# Mutating an antibody Fv against a Brevundimonas Tat pathway signal protein

The target is a Tat pathway signal protein from Brevundimonas: MTGGSGGGGGGARQTYIQIGTSTANFSRAGGRRGVLTVETGLDVADTDLHARALQSAPRLRAAYNTVITRVAAGLRGDSPPDVERLARELQAATDQALGRAGARFLLGTVMAF

The starting Fv, with its heavy chain (HC) and light chain (LC) each numbered sequentially: VH: EVQLVESGGGVVQPGGSLRLSCAVSGFTVSDYFMHWVRQAPGKGLDWVSLINKDSGPTYYADSVKGRFTISRDSSKNSLYLQMNSLRTEDTALYYCAKQPPHDGSLQAAALDIWGQGTMVTVSS VL: DIQMTQSPSSLSASVGDRVTITCRASQSIVKFLNWYQQKPGKAPKLLIYVADRLQSGVPSRFSGSGSGTDFTLTISSLQPEDFATYYCQQHYSGPYTFGPGTKVDIK

Modelled complex:
Amino acid sequence: MTGGSGGGGGGARQTYIQIGTSTANFSRAGGRRGVLTVETGLDVADTDLHARALQSAPRLRAAYNTVITRVAAGLRGDSPPDVERLARELQAATDQALGRAGARFLLGTVMAF
Amino acid sequence: EVQLVESGGGVVQPGGSLRLSCAVSGFTVSDYFMHWVRQAPGKGLDWVSLINKDSGPTYYADSVKGRFTISRDSSKNSLYLQMNSLRTEDTALYYCAKQPPHDGSLQAAALDIWGQGTMVTVSS
Amino acid sequence: DIQMTQSPSSLSASVGDRVTITCRASQSIVKFLNWYQQKPGKAPKLLIYVADRLQSGVPSRFSGSGSGTDFTLTISSLQPEDFATYYCQQHYSGPYTFGPGTKVDIK
């Protein structure tokens, strides 16, 4: 089960689902350890797909961890992550995990130290 | 209503230690990314540290790694910065600041609420 | 680390003037740039996030633009209360570095 943190709204259904934060290690210039941290969530307007996404949260997190680990492995030196590519790949992983389009992947905080 | 109040600053010799506190009211400290930012007298802003909202990792600027530790105590609704092995270049006004919640946008904003700061002076 | 620079370091302008401040990042930060206003003796105040989105409660005379490495904060008609130092900050990759600041004095 995922819980969203947001302001209380009367009468309107929450369409946002917070999937969670994923981390992966990478190597910085000089061999220092870096950590890529990515906050992930979905906006799903369709009620049936929204329910499927909630039920699929563990599978979505696993798929996101795979993408984020791959992106972290490709990081070199002091270059920041390609946030636009990351968002596209995470959207693709969302569609594949849910078996259709319609859940909009939303990238939150991205940290690479 | 929403307020961040820093305390614990003071004058200390190089090599000394101080613990800064940030008392939070108007929101629950563990629900948000929380930051420390410092400003040396007459200088610009210098990011120091942050703590993740989910009991998770902490992050530090290279200049303070290994010497500073950010933490929070949810029961006291407070954020802390333990500063060890202080150097003269750590002299600054230290602010705590809140990052707004992730609201489904690509970038949820940076630091929307700041305290007024607590002064740390490191001199011999 | 991503270095941020600002131009000019200071300026003086009259009430009603259009003021433009620039910020440059040492590498692309896409649009992950914030602008803050700091008045003497006060904590910074968030003005703009994601390069061009106005924070709630900030007057509409403030606007931001840019992407990649070059960013601009504009005050369309300077007011006496806009005397302050303005900082950009990248929020693309940690450490989240600030620019050195631009001081705006009112003539």

All structures and binding changes here are computational predictions, not measurements.

## HC His102→Gln + LC Ser93→Leu

Claim: this candidate is predicted to bind better than the starting design. Agree or disagree?

Prediction: Agree, it binds better.

In CDR-H3, Gln102 keeps histidine's hydrogen bond to target Tyr16 and its packing against Tyr16, Glu39 and Gly108, but drops the bond to the Gly108 backbone. In CDR-L3, Ser93 only grazed the target, whereas Leu93 rests against target Arg28, Asp78, Pro80 and Ala112. Nearby, LC Gly94 and Tyr96 gain hydrogen bonds to target Arg28 and Ala112, respectively.

Leucine plausibly fills space that serine left empty, though the two mutations' effects cannot be separated. Both carry forward into the running best.

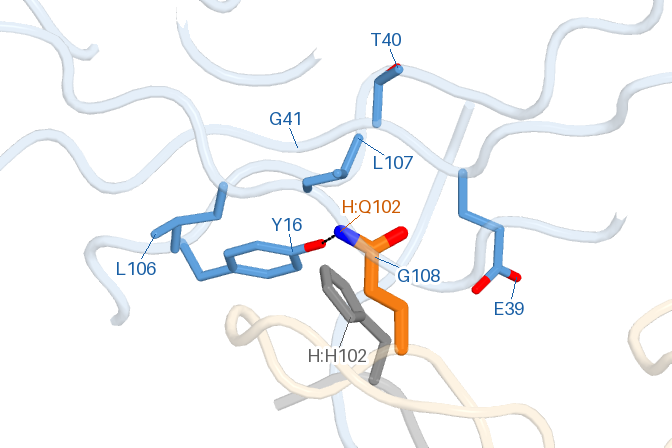
HC His102→Gln near target Tyr16, Glu39 and Gly108, with the old side chain gray, the new one orange and target residues blue. Each close-up shows one of several predicted models, with close polar atoms joined by dashes; the description keeps to bonds found in a majority of the models.

## HC Leu106→Ile + LC Pro95→Leu

Does this pair leave the predicted affinity intact?

Prediction: No, affinity drops sharply.

HC Leu106 in CDR-H3 brushed target Val83, Leu107 and Gly108, while LC Pro95 in CDR-L3 lay against target Phe113. The candidate yields no reliable pose, so its contacts are unknown. Losing proline's rigid ring might loosen CDR-L3, but isoleucine's branching near the backbone could also be responsible. Neither mutation is kept.

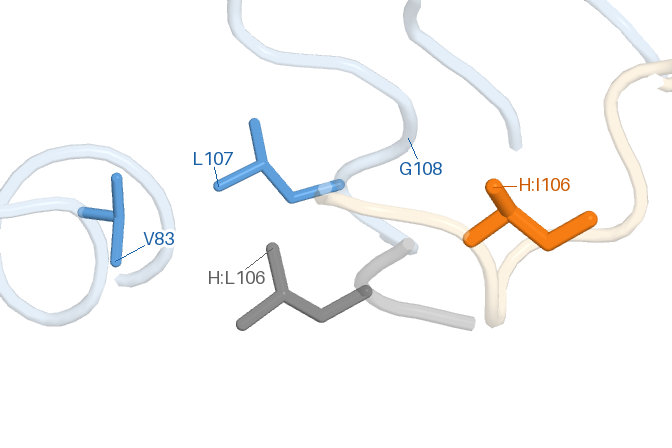
HC Leu106→Ile overlaid on the earlier pose, beside target Val83, Leu107 and Gly108.

## LC Tyr96→Lys

Could this mutation cost the binder some of its predicted grip?

Prediction: Yes, the grip loosens.

Tyr96 in CDR-L3 packed against target Met111 and Phe113. Lysine retains the Phe113 contact and the hydrogen bond to the Ala112 backbone, but loses Met111. LC Leu93 and Gly94 also let go of target Arg28. A flexible, charged chain probably covers this hydrophobic patch less well than an aromatic ring. The running best stands.

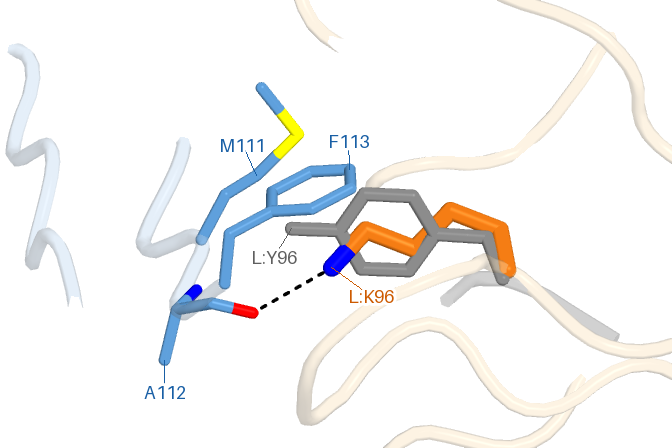
LC Tyr96→Lys beside target Met111, Ala112 and Phe113.

## HC Gly104→Asn

What is the predicted impact of this mutation on binding strength?

Prediction: Binding strength is essentially unaffected.

Gly104 in CDR-H3 made only glancing contact with target Leu106. Asparagine packs against that residue, while LC Tyr96 loses its bond to the target Ala112 backbone. There seems to be room for a side chain here, but a polar amide may gain little from touching leucine. The mutation is not adopted.

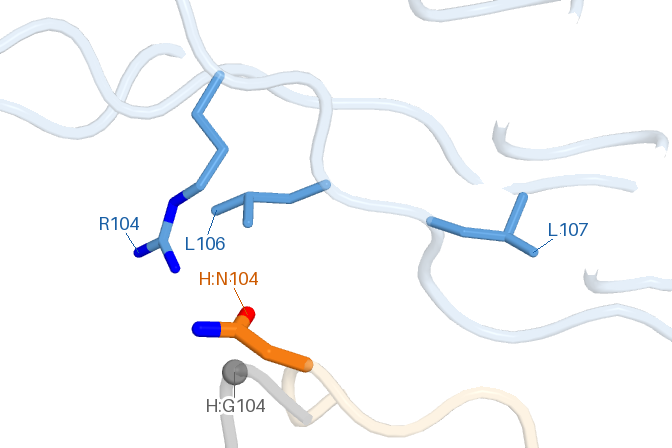
HC Gly104→Asn near target Arg104, Leu106 and Leu107, with the old binder overlaid on the new pose.

## LC Gly94→Arg

Assume this mutation is introduced. Is binding predicted to drop?

Prediction: Yes, it is predicted to drop steeply.

Gly94 in CDR-L3 used its backbone to hydrogen-bond with target Arg28 and with the backbone of Ala112. With arginine, no dependable pose emerges. Glycine may permit a close approach that a bulky side chain blocks, and another positive charge near target Arg28 could add repulsion. Glycine stays.

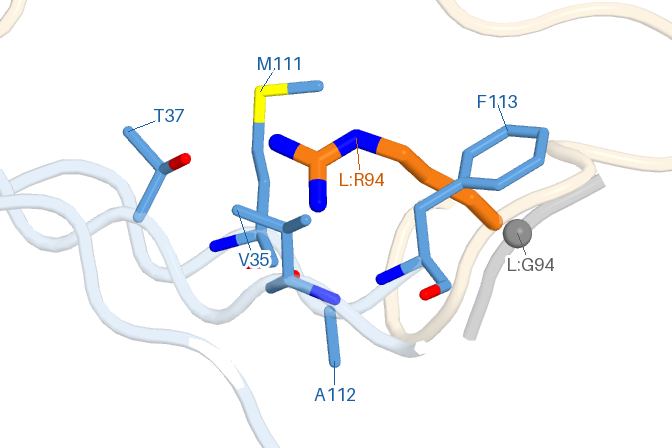
LC Gly94→Arg overlaid on the earlier pose, near target Val35, Thr37, Ala112 and Phe113.

## LC Tyr92→Phe + LC Leu93→Ser

Claim: this candidate is predicted to bind better than the running best. Agree or disagree?

Prediction: Disagree; it binds much worse.

In CDR-L3, Tyr92 sat against target Pro80, and Leu93 spanned target Arg28, Asp78, Pro80 and Ala112. The candidate removes tyrosine's hydroxyl along with leucine's bulk, and its placement becomes uncertain. Lost leucine packing is a plausible factor, but the starting design docked with Ser93, so phenylalanine may contribute too. Both mutations are discarded.

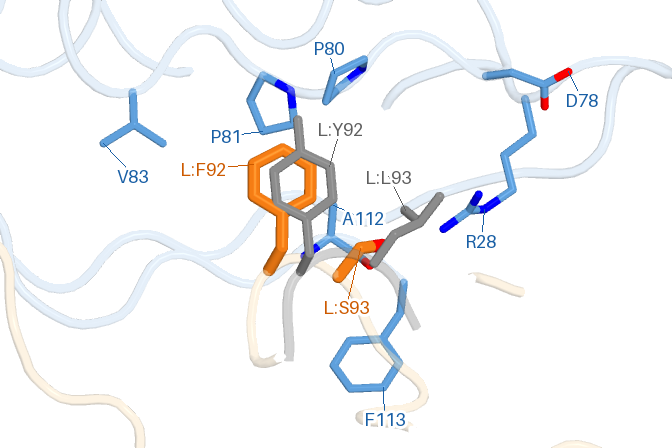
LC Tyr92→Phe + LC Leu93→Ser near target Arg28, Asp78, Pro80 and Ala112.

## HC Phe33→Ile + LC Pro95→Phe

Does the modelled affinity survive this pair of mutations?

Prediction: No, it falls a long way.

HC Phe33 in CDR-H1 covered target Thr37, Glu39 and Met111, and LC Pro95 contacted target Phe113. No trustworthy pose is found for the candidate. Isoleucine may be too small to replace a flat ring across these strands. Replacing LC Pro95 has also accompanied a lost pose before, though never as a lone mutation. The running best is unchanged.

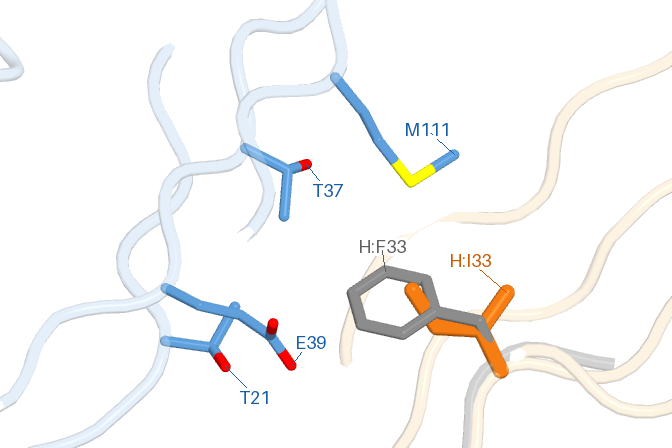
HC Phe33→Ile overlaid on the earlier pose, facing target Thr37, Glu39 and Met111.

## HC Phe33→Trp

Might this mutation weaken the binder's computed hold on the target?

Prediction: No, the hold stays about as before.

Tryptophan preserves phenylalanine's packing, reaches target Thr109 and hydrogen-bonds to target Glu39. HC Tyr59 also gains a bond to target Thr37. In exchange, HC Lys53 loses its salt bridge to target Glu39, HC Leu50 leaves target Met111, and HC Gln102 loses its bond to target Tyr16. The larger ring appears to fit at its neighbors' expense. Phenylalanine is retained.

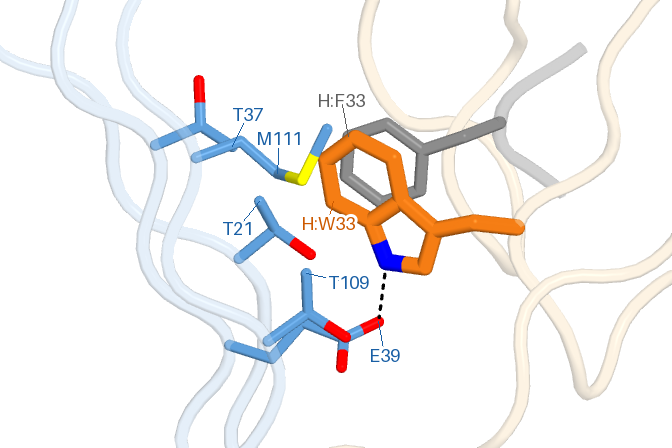
HC Phe33→Trp facing target Thr37, Glu39, Thr109 and Met111.

## HC Leu106→Phe + LC His91→Ile

How does this pair affect the predicted binding strength?

Prediction: Binding strength increases greatly.

Like the leucine it replaces, HC Phe106 only skims target Leu107 and Gly108, and the faint contact with Val83 disappears. In CDR-L3, His91 grazed target Val110, while Ile91 makes no lasting contact. Elsewhere, HC Tyr59 gains a hydrogen bond to target Thr37, and HC Lys65 no longer sits near the similarly charged target Arg32. LC Tyr96 loses its bond to target Ala112.

These contacts do not explain so large a gain. Better packing between the binder's own loops is one possibility. Both mutations join the running best.

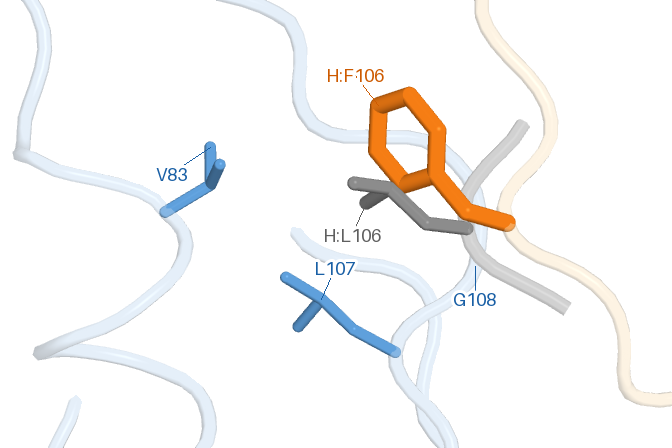
HC Leu106→Phe near target Val83, Leu107 and Gly108.

## HC Lys53→Leu + LC Leu93→Phe

Suppose both mutations are made. Is binding expected to fall?

Prediction: Yes, it is expected to fall heavily.

In CDR-H2, Leu53 still touches target Glu39 but cannot form lysine's salt bridge. LC Phe93 keeps target Arg28 and Ala112, trading Asp78 and Pro80 for Phe26 and Gly77.

The binder shifts, bringing LC Val30 and Phe32 onto target Pro80. Meanwhile, HC Phe33, Leu50 and Gln102 lose their links to target Thr37, Met111 and Tyr16, respectively. The missing charge, the larger ring or both could be responsible. Neither mutation carries forward.

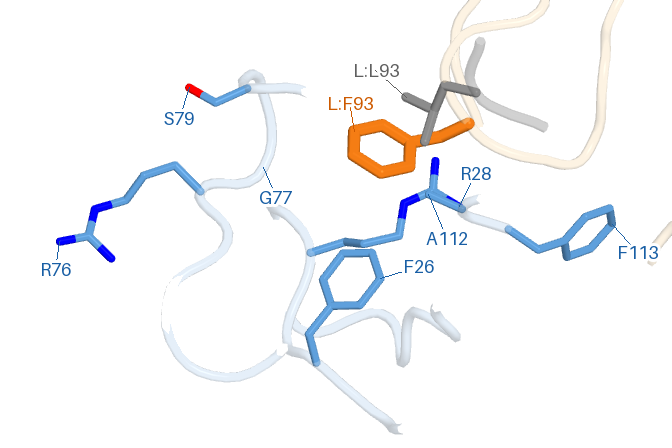
LC Leu93→Phe near target Phe26, Arg28, Gly77 and Ala112.

## LC Tyr96→Phe

Claim: this variant is a better predicted binder than the running best. Agree or disagree?

Prediction: Agree, it binds better.

Phenylalanine keeps tyrosine's packing on target Met111 and Phe113. LC Leu93 now reaches target Phe113 too, although HC Tyr59 loses its bond to target Thr37. Taken with the lysine result, this suggests that the patch prefers a nonpolar ring, with tyrosine's hydroxyl perhaps costly to bury. This candidate becomes the running best.

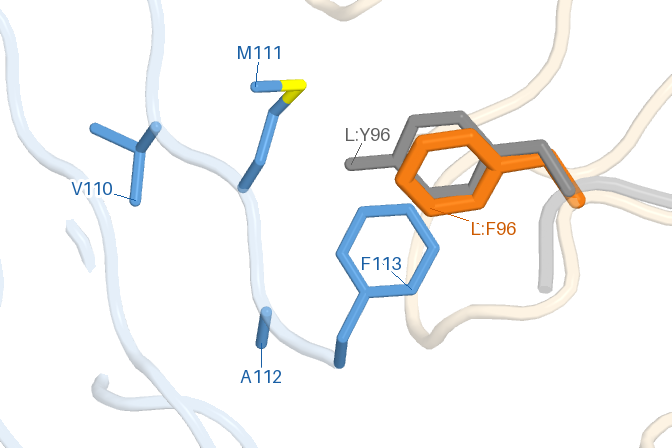
LC Tyr96→Phe beside target Met111 and Phe113.

## LC Tyr92→Leu

Is the predicted affinity preserved with this mutation?

Prediction: No, affinity drops substantially.

Leucine keeps tyrosine's contact with target Pro80, adds Pro81 and forms a backbone hydrogen bond with Ala112. HC Asp62 also gains a salt bridge to target Arg32. However, HC Phe33 and Asn52 lose target Thr37, and the HC Gln102 backbone loses its bond to target Gln18. Tyrosine may help seat the Fv so that the heavy chain engages fully. It stays in place.

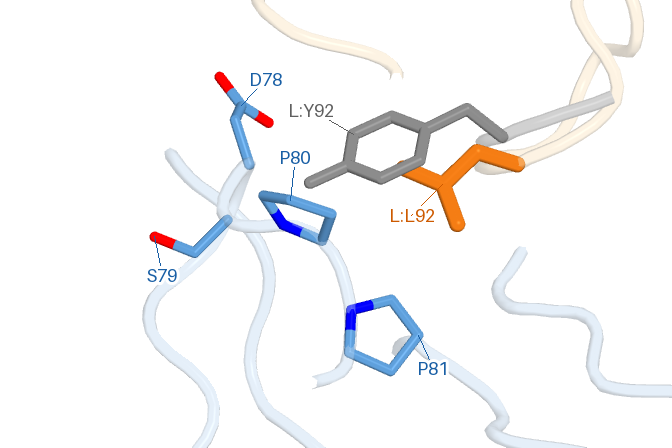
LC Tyr92→Leu beside target Asp78, Ser79, Pro80 and Pro81.

## HC Ser105→Asn + LC Leu93→Phe

Could this pair loosen the modelled grip?

Prediction: Yes, it loosens considerably.

In CDR-H3, Ser105 lightly touched target Leu107 and Gly108, while Asn105 makes no consistent contact. LC Phe93 picks up target Phe26 but gives up Asp78 and Phe113. HC Tyr59 and LC Tyr92 gain hydrogen bonds, yet HC Phe33 loses target Thr37 and HC Gln102 loses target Gln18.

Both candidates containing LC Phe93 fare poorly, suggesting that the ring fits less well than leucine, although each carries another mutation. The pair is dropped.

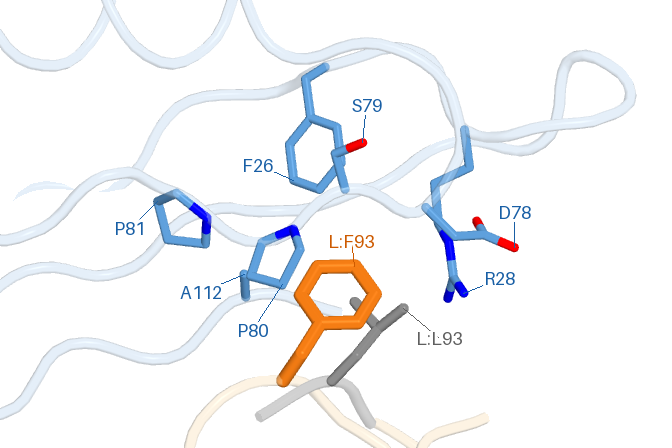
LC Leu93→Phe near target Phe26, Arg28, Pro80 and Ala112.

## HC Ala108→Asp

What does this mutation do to the computed binding strength?

Prediction: Binding strength decreases sharply.

Ala108 in CDR-H3 just reached target Thr109, and aspartate finds no stable partner on the target. HC Tyr59 gains a bond to target Thr37, but HC Phe33 and Asn52 lose that residue, and HC Gln102 loses its backbone bond to target Gln18. An unpaired charge here may disturb the loop and its surroundings. Alanine is kept.

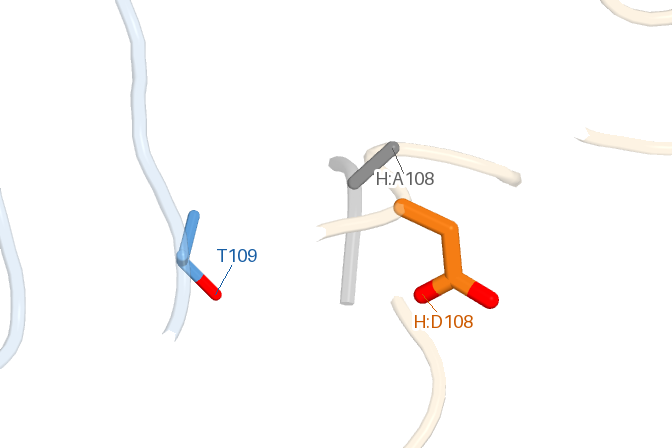
HC Ala108→Asp near target Thr109.

## What this target wants from a binder

The best design carries HC His102→Gln + HC Leu106→Phe + LC His91→Ile + LC Ser93→Leu + LC Tyr96→Phe. It has a confidently modelled interface and is predicted to bind far better than the start.

Its sequence: VH: EVQLVESGGGVVQPGGSLRLSCAVSGFTVSDYFMHWVRQAPGKGLDWVSLINKDSGPTYYADSVKGRFTISRDSSKNSLYLQMNSLRTEDTALYYCAKQPPQDGSFQAAALDIWGQGTMVTVSS VL: DIQMTQSPSSLSASVGDRVTITCRASQSIVKFLNWYQQKPGKAPKLLIYVADRLQSGVPSRFSGSGSGTDFTLTISSLQPEDFATYYCQQIYLGPFTFGPGTKVDIK

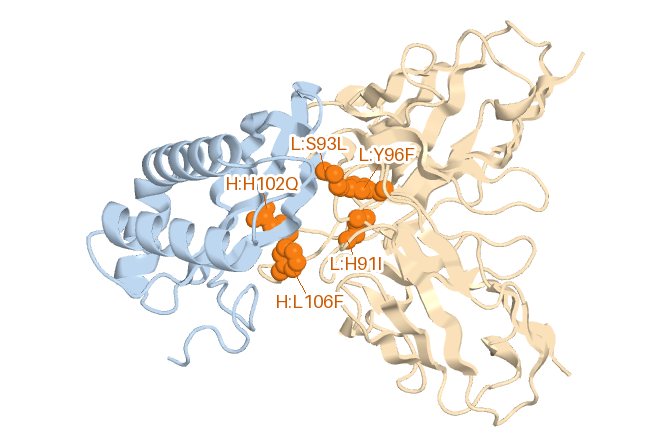
The final complex, with the target pale blue, the binder pale orange and side chains that differ from the start as orange spheres.

The predictions favor nonpolar cover for the target strand bearing Met111 and Phe113. LC Phe96 and HC Leu50 contact both residues, supported by HC Trp47, Tyr59 and Ala109. HC position 33 suits an aromatic ring, with tryptophan offering no advantage over phenylalanine.

In CDR-L3, they favor Tyr92 against target Pro80, a medium-sized hydrophobic Leu93 between target Arg28 and Pro80, Gly94 for close backbone bonding, and probably Pro95 for shape. HC Phe106, which packs against target Val83, Leu107 and Val110 in the final model, is favored as a pair with LC Ile91.

The polar contacts worth preserving are HC Asn52 with target Thr37, HC Lys53 with target Glu39, and HC Gln102 with target Tyr16, Gln18 and the Thr40 backbone.

The predictions argue against arginine at LC 94, lysine at LC 96, aspartate at HC 108, leucine at LC 92 and, less certainly, phenylalanine at LC 93. They also disfavor new local contacts that come at the cost of the heavy chain's hold on target Thr37 and Gln18.